The binder covers a patchwork surface on an Rrf2 family transcriptional regulator from Desulfovibrio: an acidic helix end, short strands with their neighboring loops, and a C-terminal tail bearing several hydrophobic residues. All structures and binding changes here are computed predictions, not measurements.

Target sequence: MKLSARARYAVRLLLVLAEHAEHTDIVNTTTLSAHTGVSVQFIEQIIRPLKQEGMVVSTRGVMGGHALGRDAASITLGDVVRAIEGPIDLIPCCDESVAEECPRHENCPTRPAWLHISRVLEREMDAITLADLLTSPASLPDRHAAPPMGRARSASRHLSLVPRYD

Starting design, a three-helix minibinder of 85 residues: HEETEEERKERIRRAMKEHIAMMLRIAEALMEEYKDDEEAWVQFVLIRNALAFLQRNADMISVERMYRRLKRIIDKYNEVSKALQ

A model of the two together, with the target as the first chain:
């Protein structure tokens, strides 16, 4: 099994989004293209299945872009591969409906081995999260200037103050 | 007895961890509440992901950096909540 270019770039794209998650930012397609080295058109093709599987959320408009759809610790390599490539199966007859069409289905001597290996591979891919792949969680610069300390709070759904550091 | 600087920092870190845990529960509840309002829902997804990031790294970053990041998330939450009223 060879990991496709689409799956590799999908992981890279999601890592860029995971690095931006700290800042509550939407990342536009131009910025994703610059950081991943992949054309805007190719990014849009990759984004579609990732959105469908809830790994990416998007907003429209001039200030639109993309963000991670769920926490980086909840997204596995297996999730990405399944979204981009489909089931993690070494052979077509790992799919039961395909296997049932095979004349040798009941007595196939090799299908059980390929199925087993496919499930081992899937387990290993599902053991690695995007959070595991991040090298330094604090490496991104703070793109928003820190607001003045002591800003007034108001409104009925206002969260309470955090303990002051100083 | 007098609290040392290290004891103070540890107390503040623990308090922020508890606050982050509470905010995560709130953000996830709001994601469910606003699941049919895509614009609002996306904002709470962003807030939830930033809180989760901070929670995972709460023992790896300085108390000062943790405080700055948490304050920005709270400011964002209050901005979003005000816009929904």
């Amino acid at each position: 099994m060879k990991l496709s270019a689409r799956a590799r770039y999908a992981v890279r794209l999601l890592l860029v989004l995971a690095e931006h998650a700290e800042h509550t930012d939407i990342v536009n397609t131009t910025t994703l293209s610059a950081h991943t080295g992949v054309s805007v058109q190719f990014i849009e093709q990759i984004i579609r299945p990732l959105k469908q599987e809830g790994m990416v959320v998007s907003t429209r408009g001039v200030m639109g872009g993309h963000a991670l759809g769920r926490d980086a610790a909840s997204i596995t390599l297996g999730d990405v591969v399944r979204a981009i490539e489909g089931p993690i199966d070494l052979i077509p007859c790992c799919d039961e409906s395909v296997a049932e069409e095979c004349p040798r289905h009941e007595n196939c001597p090799t299908r059980p081995a390929w199925l087993h290996i496919s499930r081992v591979l899937e387990r290993e891919m599902d053991a690695i999260t995007l959070a595991d792949l991040l090298t330094s969680p604090a490496s991104l610069p703070d793109r928003h200037a820190a607001p003045p300390m002591g800003r007034a709070r108001s409104a009925s759904r206002h969260l309470s103050l955090v303990p002051r550091y100083d | 007895h007098e609290e040392t600087e290290e004891e103070r920092k540890e107390r503040i870190r623990r308090a922020m961890k508890e606050h982050i845990a509470m905010m995560l529960r709130i953000a996830e509840a709001l994601m469910e509440e606003y699941k049919d309002d895509e614009e609002a829902w996306v904002q709470f997804v962003l807030i939830r992901n930033a809180l989760a990031f901070l929670q995972r790294n709460a023992d790896m970053i300085s108390v000062e950096r943790m405080y700055r990041r948490l304050k920005r998330i709270i400011d964002k939450y209050n901005e979003v909540s005000k816009a929904l009223q």

Mutations are always in the binder, and target residues are labeled as such. Each mutant is compared with the parent sequence, the best design so far, and replaces it only where stated.

## Mutant 1

What does F53K do in helix 2? Predicted affinity increases, and this becomes the parent sequence. Phenylalanine rests against target E22, whereas lysine forms a salt bridge with it and hydrogen-bonds to the backbone of target E19. A positive charge probably suits this acidic patch better.

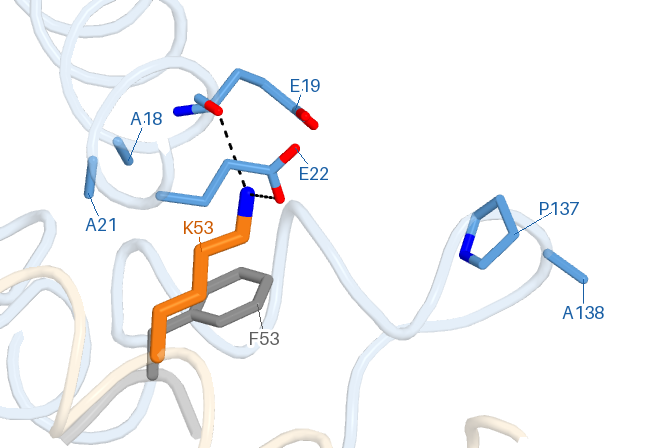
F53K beside target E19 and E22, with the old side chain gray, the new one orange and target residues blue. Throughout, dashed lines are the polar contacts of just the one model drawn; the text counts only contacts that most of the models share.

## Mutant 2

How does helix 1 take H19P/L30I/E33V? The modelled interaction gets weaker. Residue 19 moves from target P163 to V162 as the binder shifts, while positions 30 and 33 make no lasting contact before or after. Proline may disturb the helix, though its effect is not isolated.

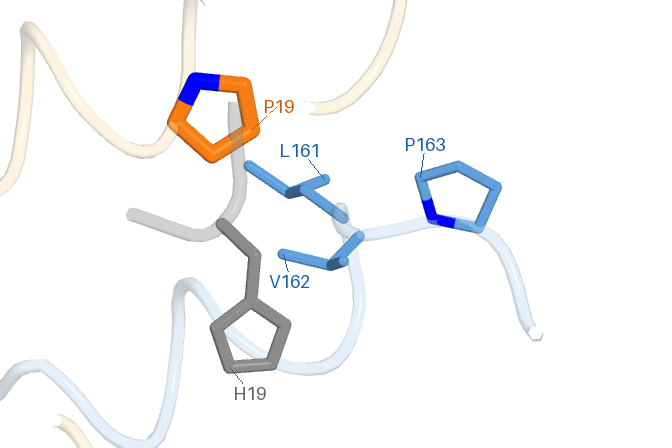
H19P near target L161, V162 and P163.

## Mutant 3

What follows from W41Y in helix 2? It is predicted to destabilize the complex. Tryptophan lies against target V57, which tyrosine only grazes, and binder K53 loses its bond to the target backbone. The smaller ring may fill this space less well.

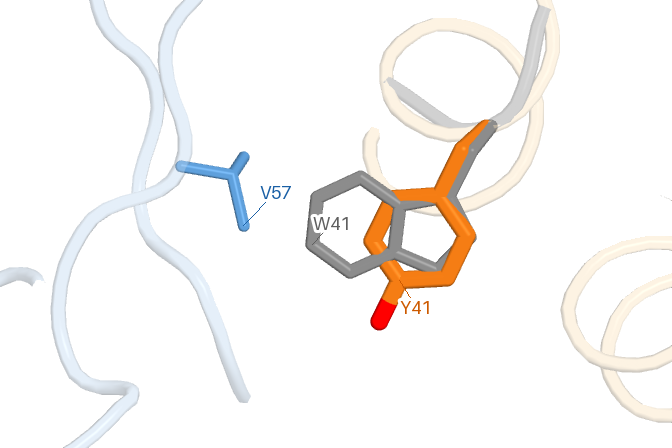
W41Y beside target V57, with the old binder overlaid on the new pose.

## Mutant 4

And W41Y/N57E/S62N, in helix 2 and the following loop? Predicted binding is stronger, and all three enter the parent sequence. Y41 still only grazes target V57, E57 approaches the like charge of target E22, and residue 62 stays off the interface. Comparison with mutant 3 credits the added pair, but their own contacts do not explain why. Closer packing of binder R69 against target E22 may contribute.

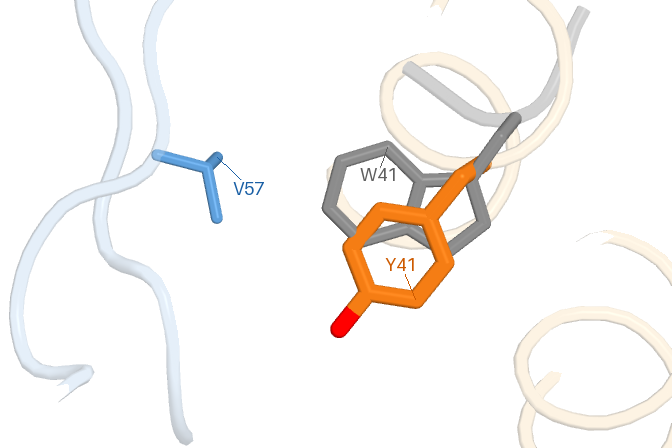
W41Y in the triple mutant, beside target V57.

## Mutant 5

How does A52L/R69Q/Y77R fare across helices 2 and 3? Predicted affinity decreases sharply. Q69 loses arginine's salt bridge to target E22, L52 meets target D71 as alanine does, and neither residue at 77 holds a contact here. The lost charge pair is a plausible cause, although the binder also shifts.

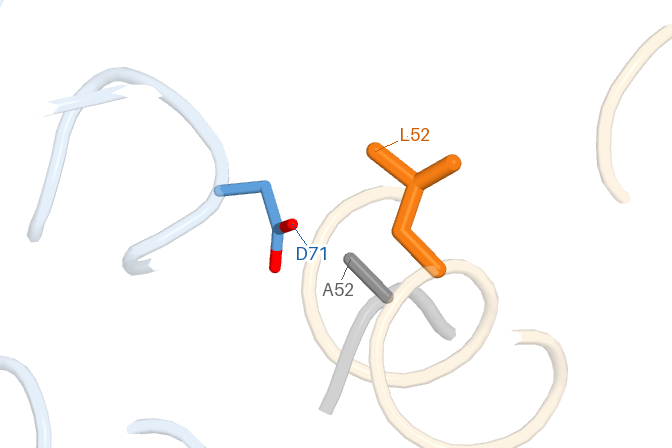
A52L next to target D71.

## Mutant 6

What about E28R/E38H/Q55R, in the first two helices? The set is predicted to stabilize the complex and is carried forward. R28 gains contact with target M149, and H38 trades a salt bridge with target R60 for a hydrogen bond to the backbone of target S58. Residue 55 remains unengaged. Either new contact could help.

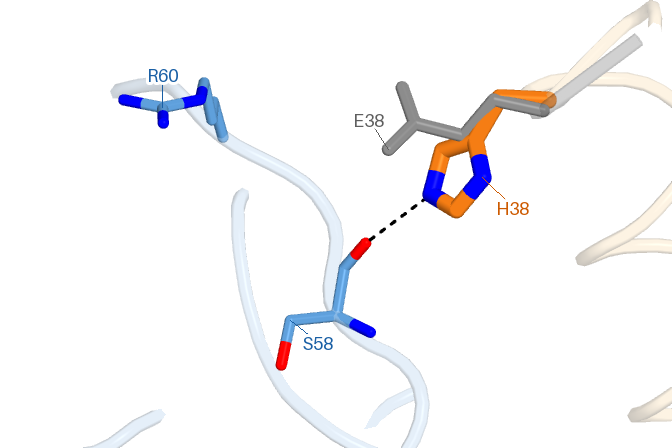
E38H with target S58 and R60.

## Mutant 7

Where does R48Q/A50T/R72Q, in helices 2 and 3, lead? Predicted binding is much weaker. T50 adds hydrogen bonds to target A21 and T24, but Q48 gives up arginine's bond to the backbone of target G69, and binder R69 loses its salt bridge. Residue 72 has no steady partner either way. These losses, or crowding at 50, may outweigh the new bonds.

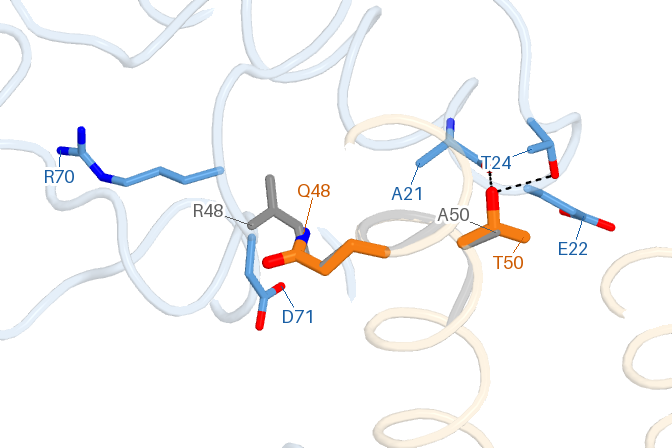
A50T and R48Q near target A21, T24, R70 and D71, with the old binder overlaid on the new pose.

## Mutant 8

What if helix 2 receives A50Y alone? The modelled interaction gets far weaker. Alanine just brushes target A21, E22 and T24; tyrosine presses against them, and the binder moves. There is probably too little room for a ring.

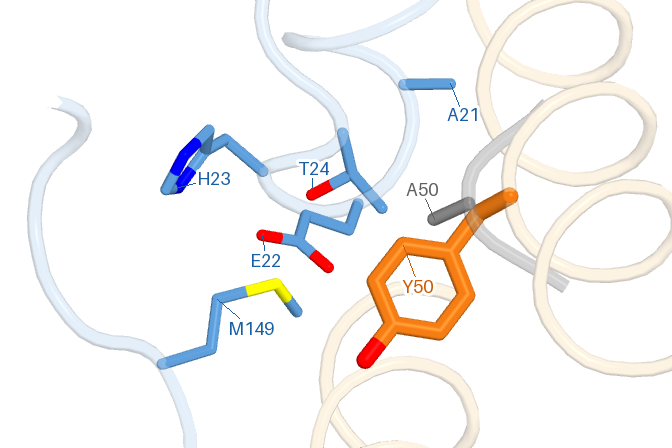
A50Y among target A21, E22 and T24.

## Mutant 9

How does L46T, midway along helix 2, compare? It is inferior by the score. Leucine covers target T24, D25 and I26, while threonine bonds to the backbone of target T24 but lets go of I26. Hydrophobic coverage seems worth more here than a hydrogen bond.

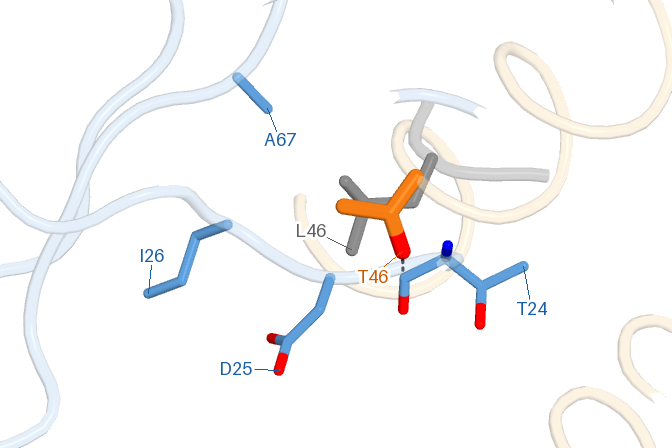
L46T against target T24, D25 and I26.

## Mutant 10

What is the effect of R56Q/K76R/L84V in helices 2 and 3? Predicted affinity decreases. Q56 exchanges a salt bridge with target D71 for a bond to the backbone of target A131. R76 loosens contact with target T24, and V84 loses a faint touch on target R157. The missing bridge may matter most.

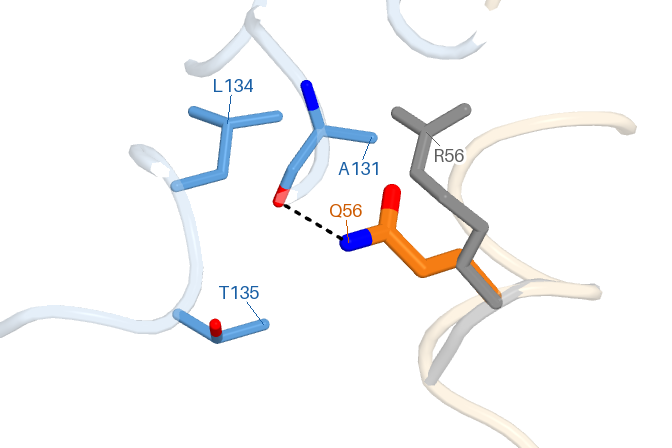
R56Q near target A131, with the old binder overlaid on the new pose.

## Mutant 11

What happens with V42S/K53W/K71F in the same helices? Predicted binding is far weaker. The parent sequence sets V42 against target T59, K53 against target E19 and E22, and K71 near target L161. The mutant cannot be placed reliably, so blaming the lost charge at 53 remains a guess.

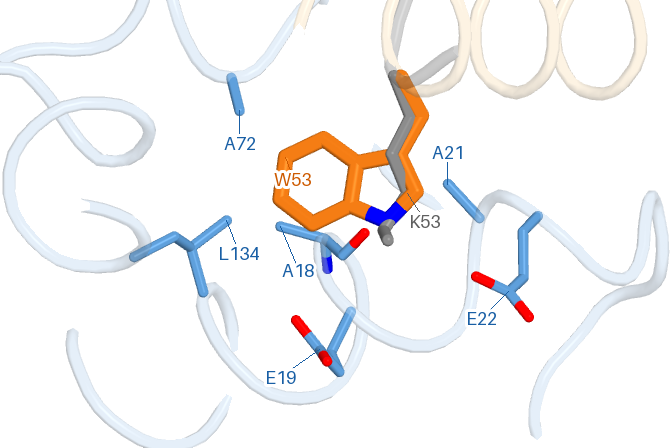
K53W near target E19 and E22, with the mutant overlaid on the earlier design's pose.

## Mutant 12

Does E64D in helix 3 change anything? Predicted affinity is essentially unchanged. Neither acid keeps a contact with the target, which probably makes length unimportant.

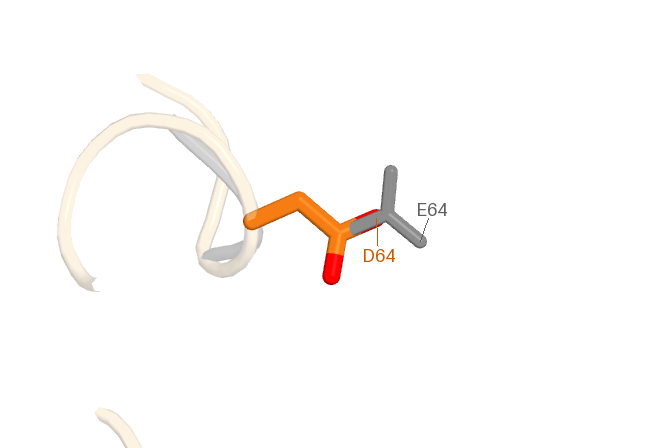
E64D, with the old binder overlaid on the new pose and no target residue close enough to draw.

## Mutant 13

What comes of R48K/K53E/S81T in helices 2 and 3? It is predicted to destabilize the complex greatly. E53 puts a negative charge beside target E22, replacing a salt bridge with likely repulsion. K48 keeps its charge but loses the bond to target G69, and T81 loses a marginal contact with target R157. Binder R56 also loses its bridge, so several causes are possible.

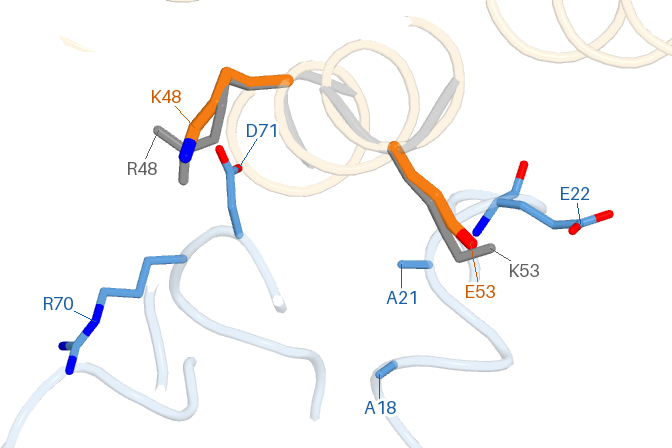
K53E and R48K near target E22, R70 and D71, with the old binder overlaid on the new pose.

## Mutant 14

How do helices 1 and 2 respond to I26N/A29V/A52L? The modelled interaction weakens. Residue 26 goes from grazing target L159 to bonding with the backbone of target S156, and residue 29 drifts off target A152. L52 still meets target D71, but binder R48 stops resting on target R70, as in mutant 5. Leucine may therefore crowd its neighbor.

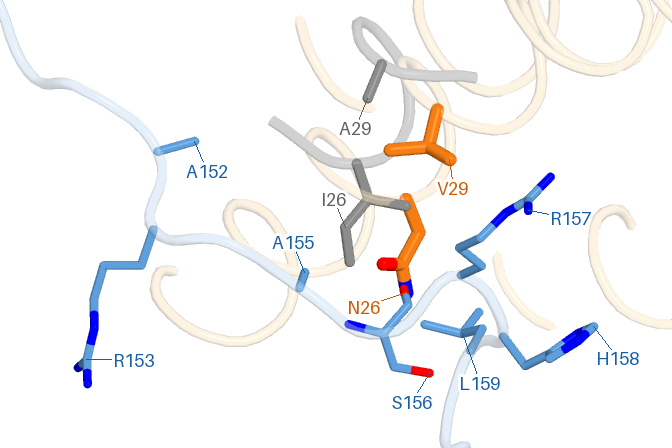
I26N and A29V near target A152, S156 and L159.

## Mutant 15

What results from H19Q/H38E/N62E, spanning helix 1, helix 2 and a loop? Predicted affinity decreases steeply. Q19 swaps contact with target P163 for bonds to the backbone of target S160 and V162, E38 loses histidine's bond to target S58, and residue 62 stays unengaged. Together with mutant 6, this suggests that H38 helps, without isolating it.

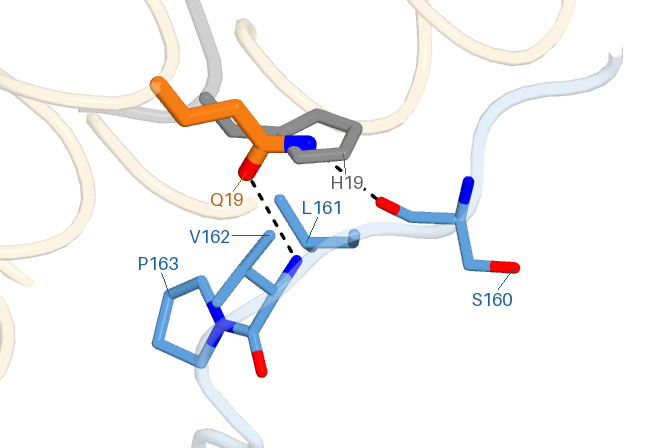
H19Q alongside target S160 through P163.

## Mutant 16

And H19N by itself in helix 1? Predicted binding stays about level. Histidine leans on target P163, whereas asparagine only skims target S160 through V162, so the ring's contact appears dispensable.

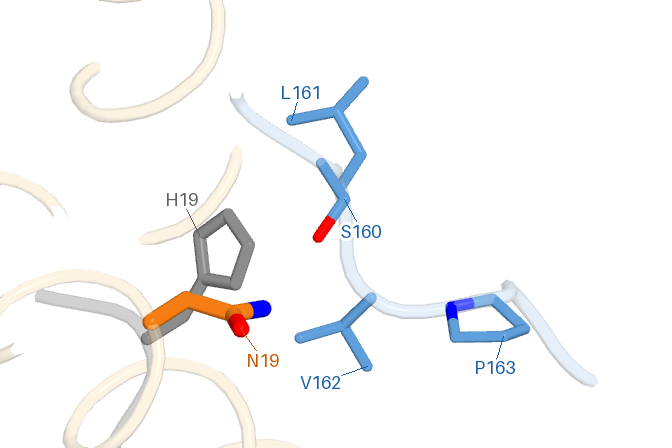
H19N alongside target S160 through P163.

## Mutant 17

What does removing a hydroxyl with Y67F do in helix 3? The modelled interaction hardly changes. The ring moves from target V162 to Y165, perhaps exchanging comparable contacts.

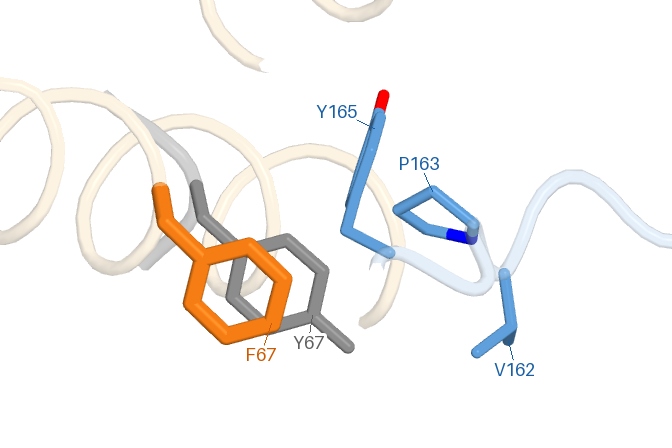
Y67F near target V162, P163 and Y165.

## Mutant 18

What if Y67Q removes that ring altogether? Predicted affinity again holds roughly steady. Glutamine gives up target V162 and only brushes target P163 and Y165, while the shifted binder bonds through K76 to the backbone of target T24. Either the ring adds little or the new bond compensates.

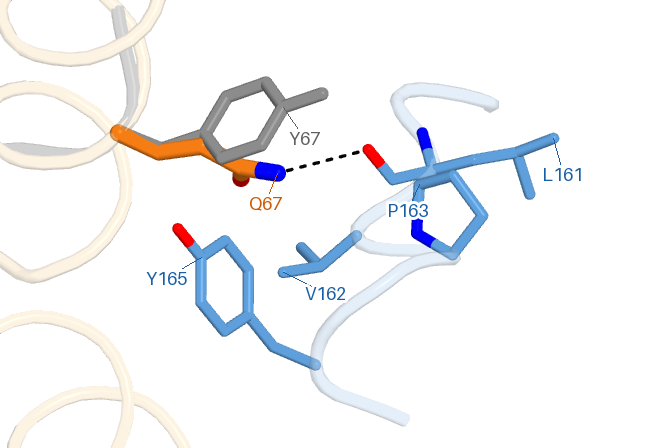
Y67Q near target V162, P163 and Y165, with the old binder overlaid on the new pose.

The best design overall is mutant 6, carrying E28R/E38H/W41Y/F53K/Q55R/N57E/S62N. Its predicted binding is far stronger than the starting design's, and its interface is modelled with confidence.

Final sequence: HEETEEERKERIRRAMKEHIAMMLRIARALMEEYKDDHEAYVQFVLIRNALAKLRREADMINVERMYRRLKRIIDKYNEVSKALQ

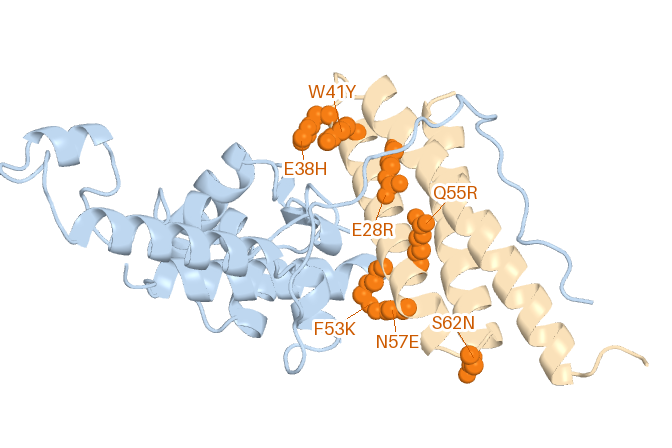
The final complex, with the target pale blue, the binder pale orange and side chains that differ from the start as orange spheres.

The predictions favor an interface built around helix 2, with positive side chains facing the target's acids. Lysine at 53, beside target E19 and E22, has the clearest support. Combined mutations also point to R69 against target E22, R56 against target D71, and R48 and H38 bonding to the backbone of target G69 and S58, respectively. Position 46 favors hydrophobic leucine over threonine, while position 50, and possibly 52, favors a small residue such as alanine. Positions 19, 64 and 67 tolerate the single substitutions tried.

The same predictions argue against bulk at 50 and, less directly, against an acid at 53, shortening R48 or putting proline within helix 1. They also discourage trading established packing or salt bridges for extra hydrogen bonds, since several mutants gain such bonds while their predicted binding weakens.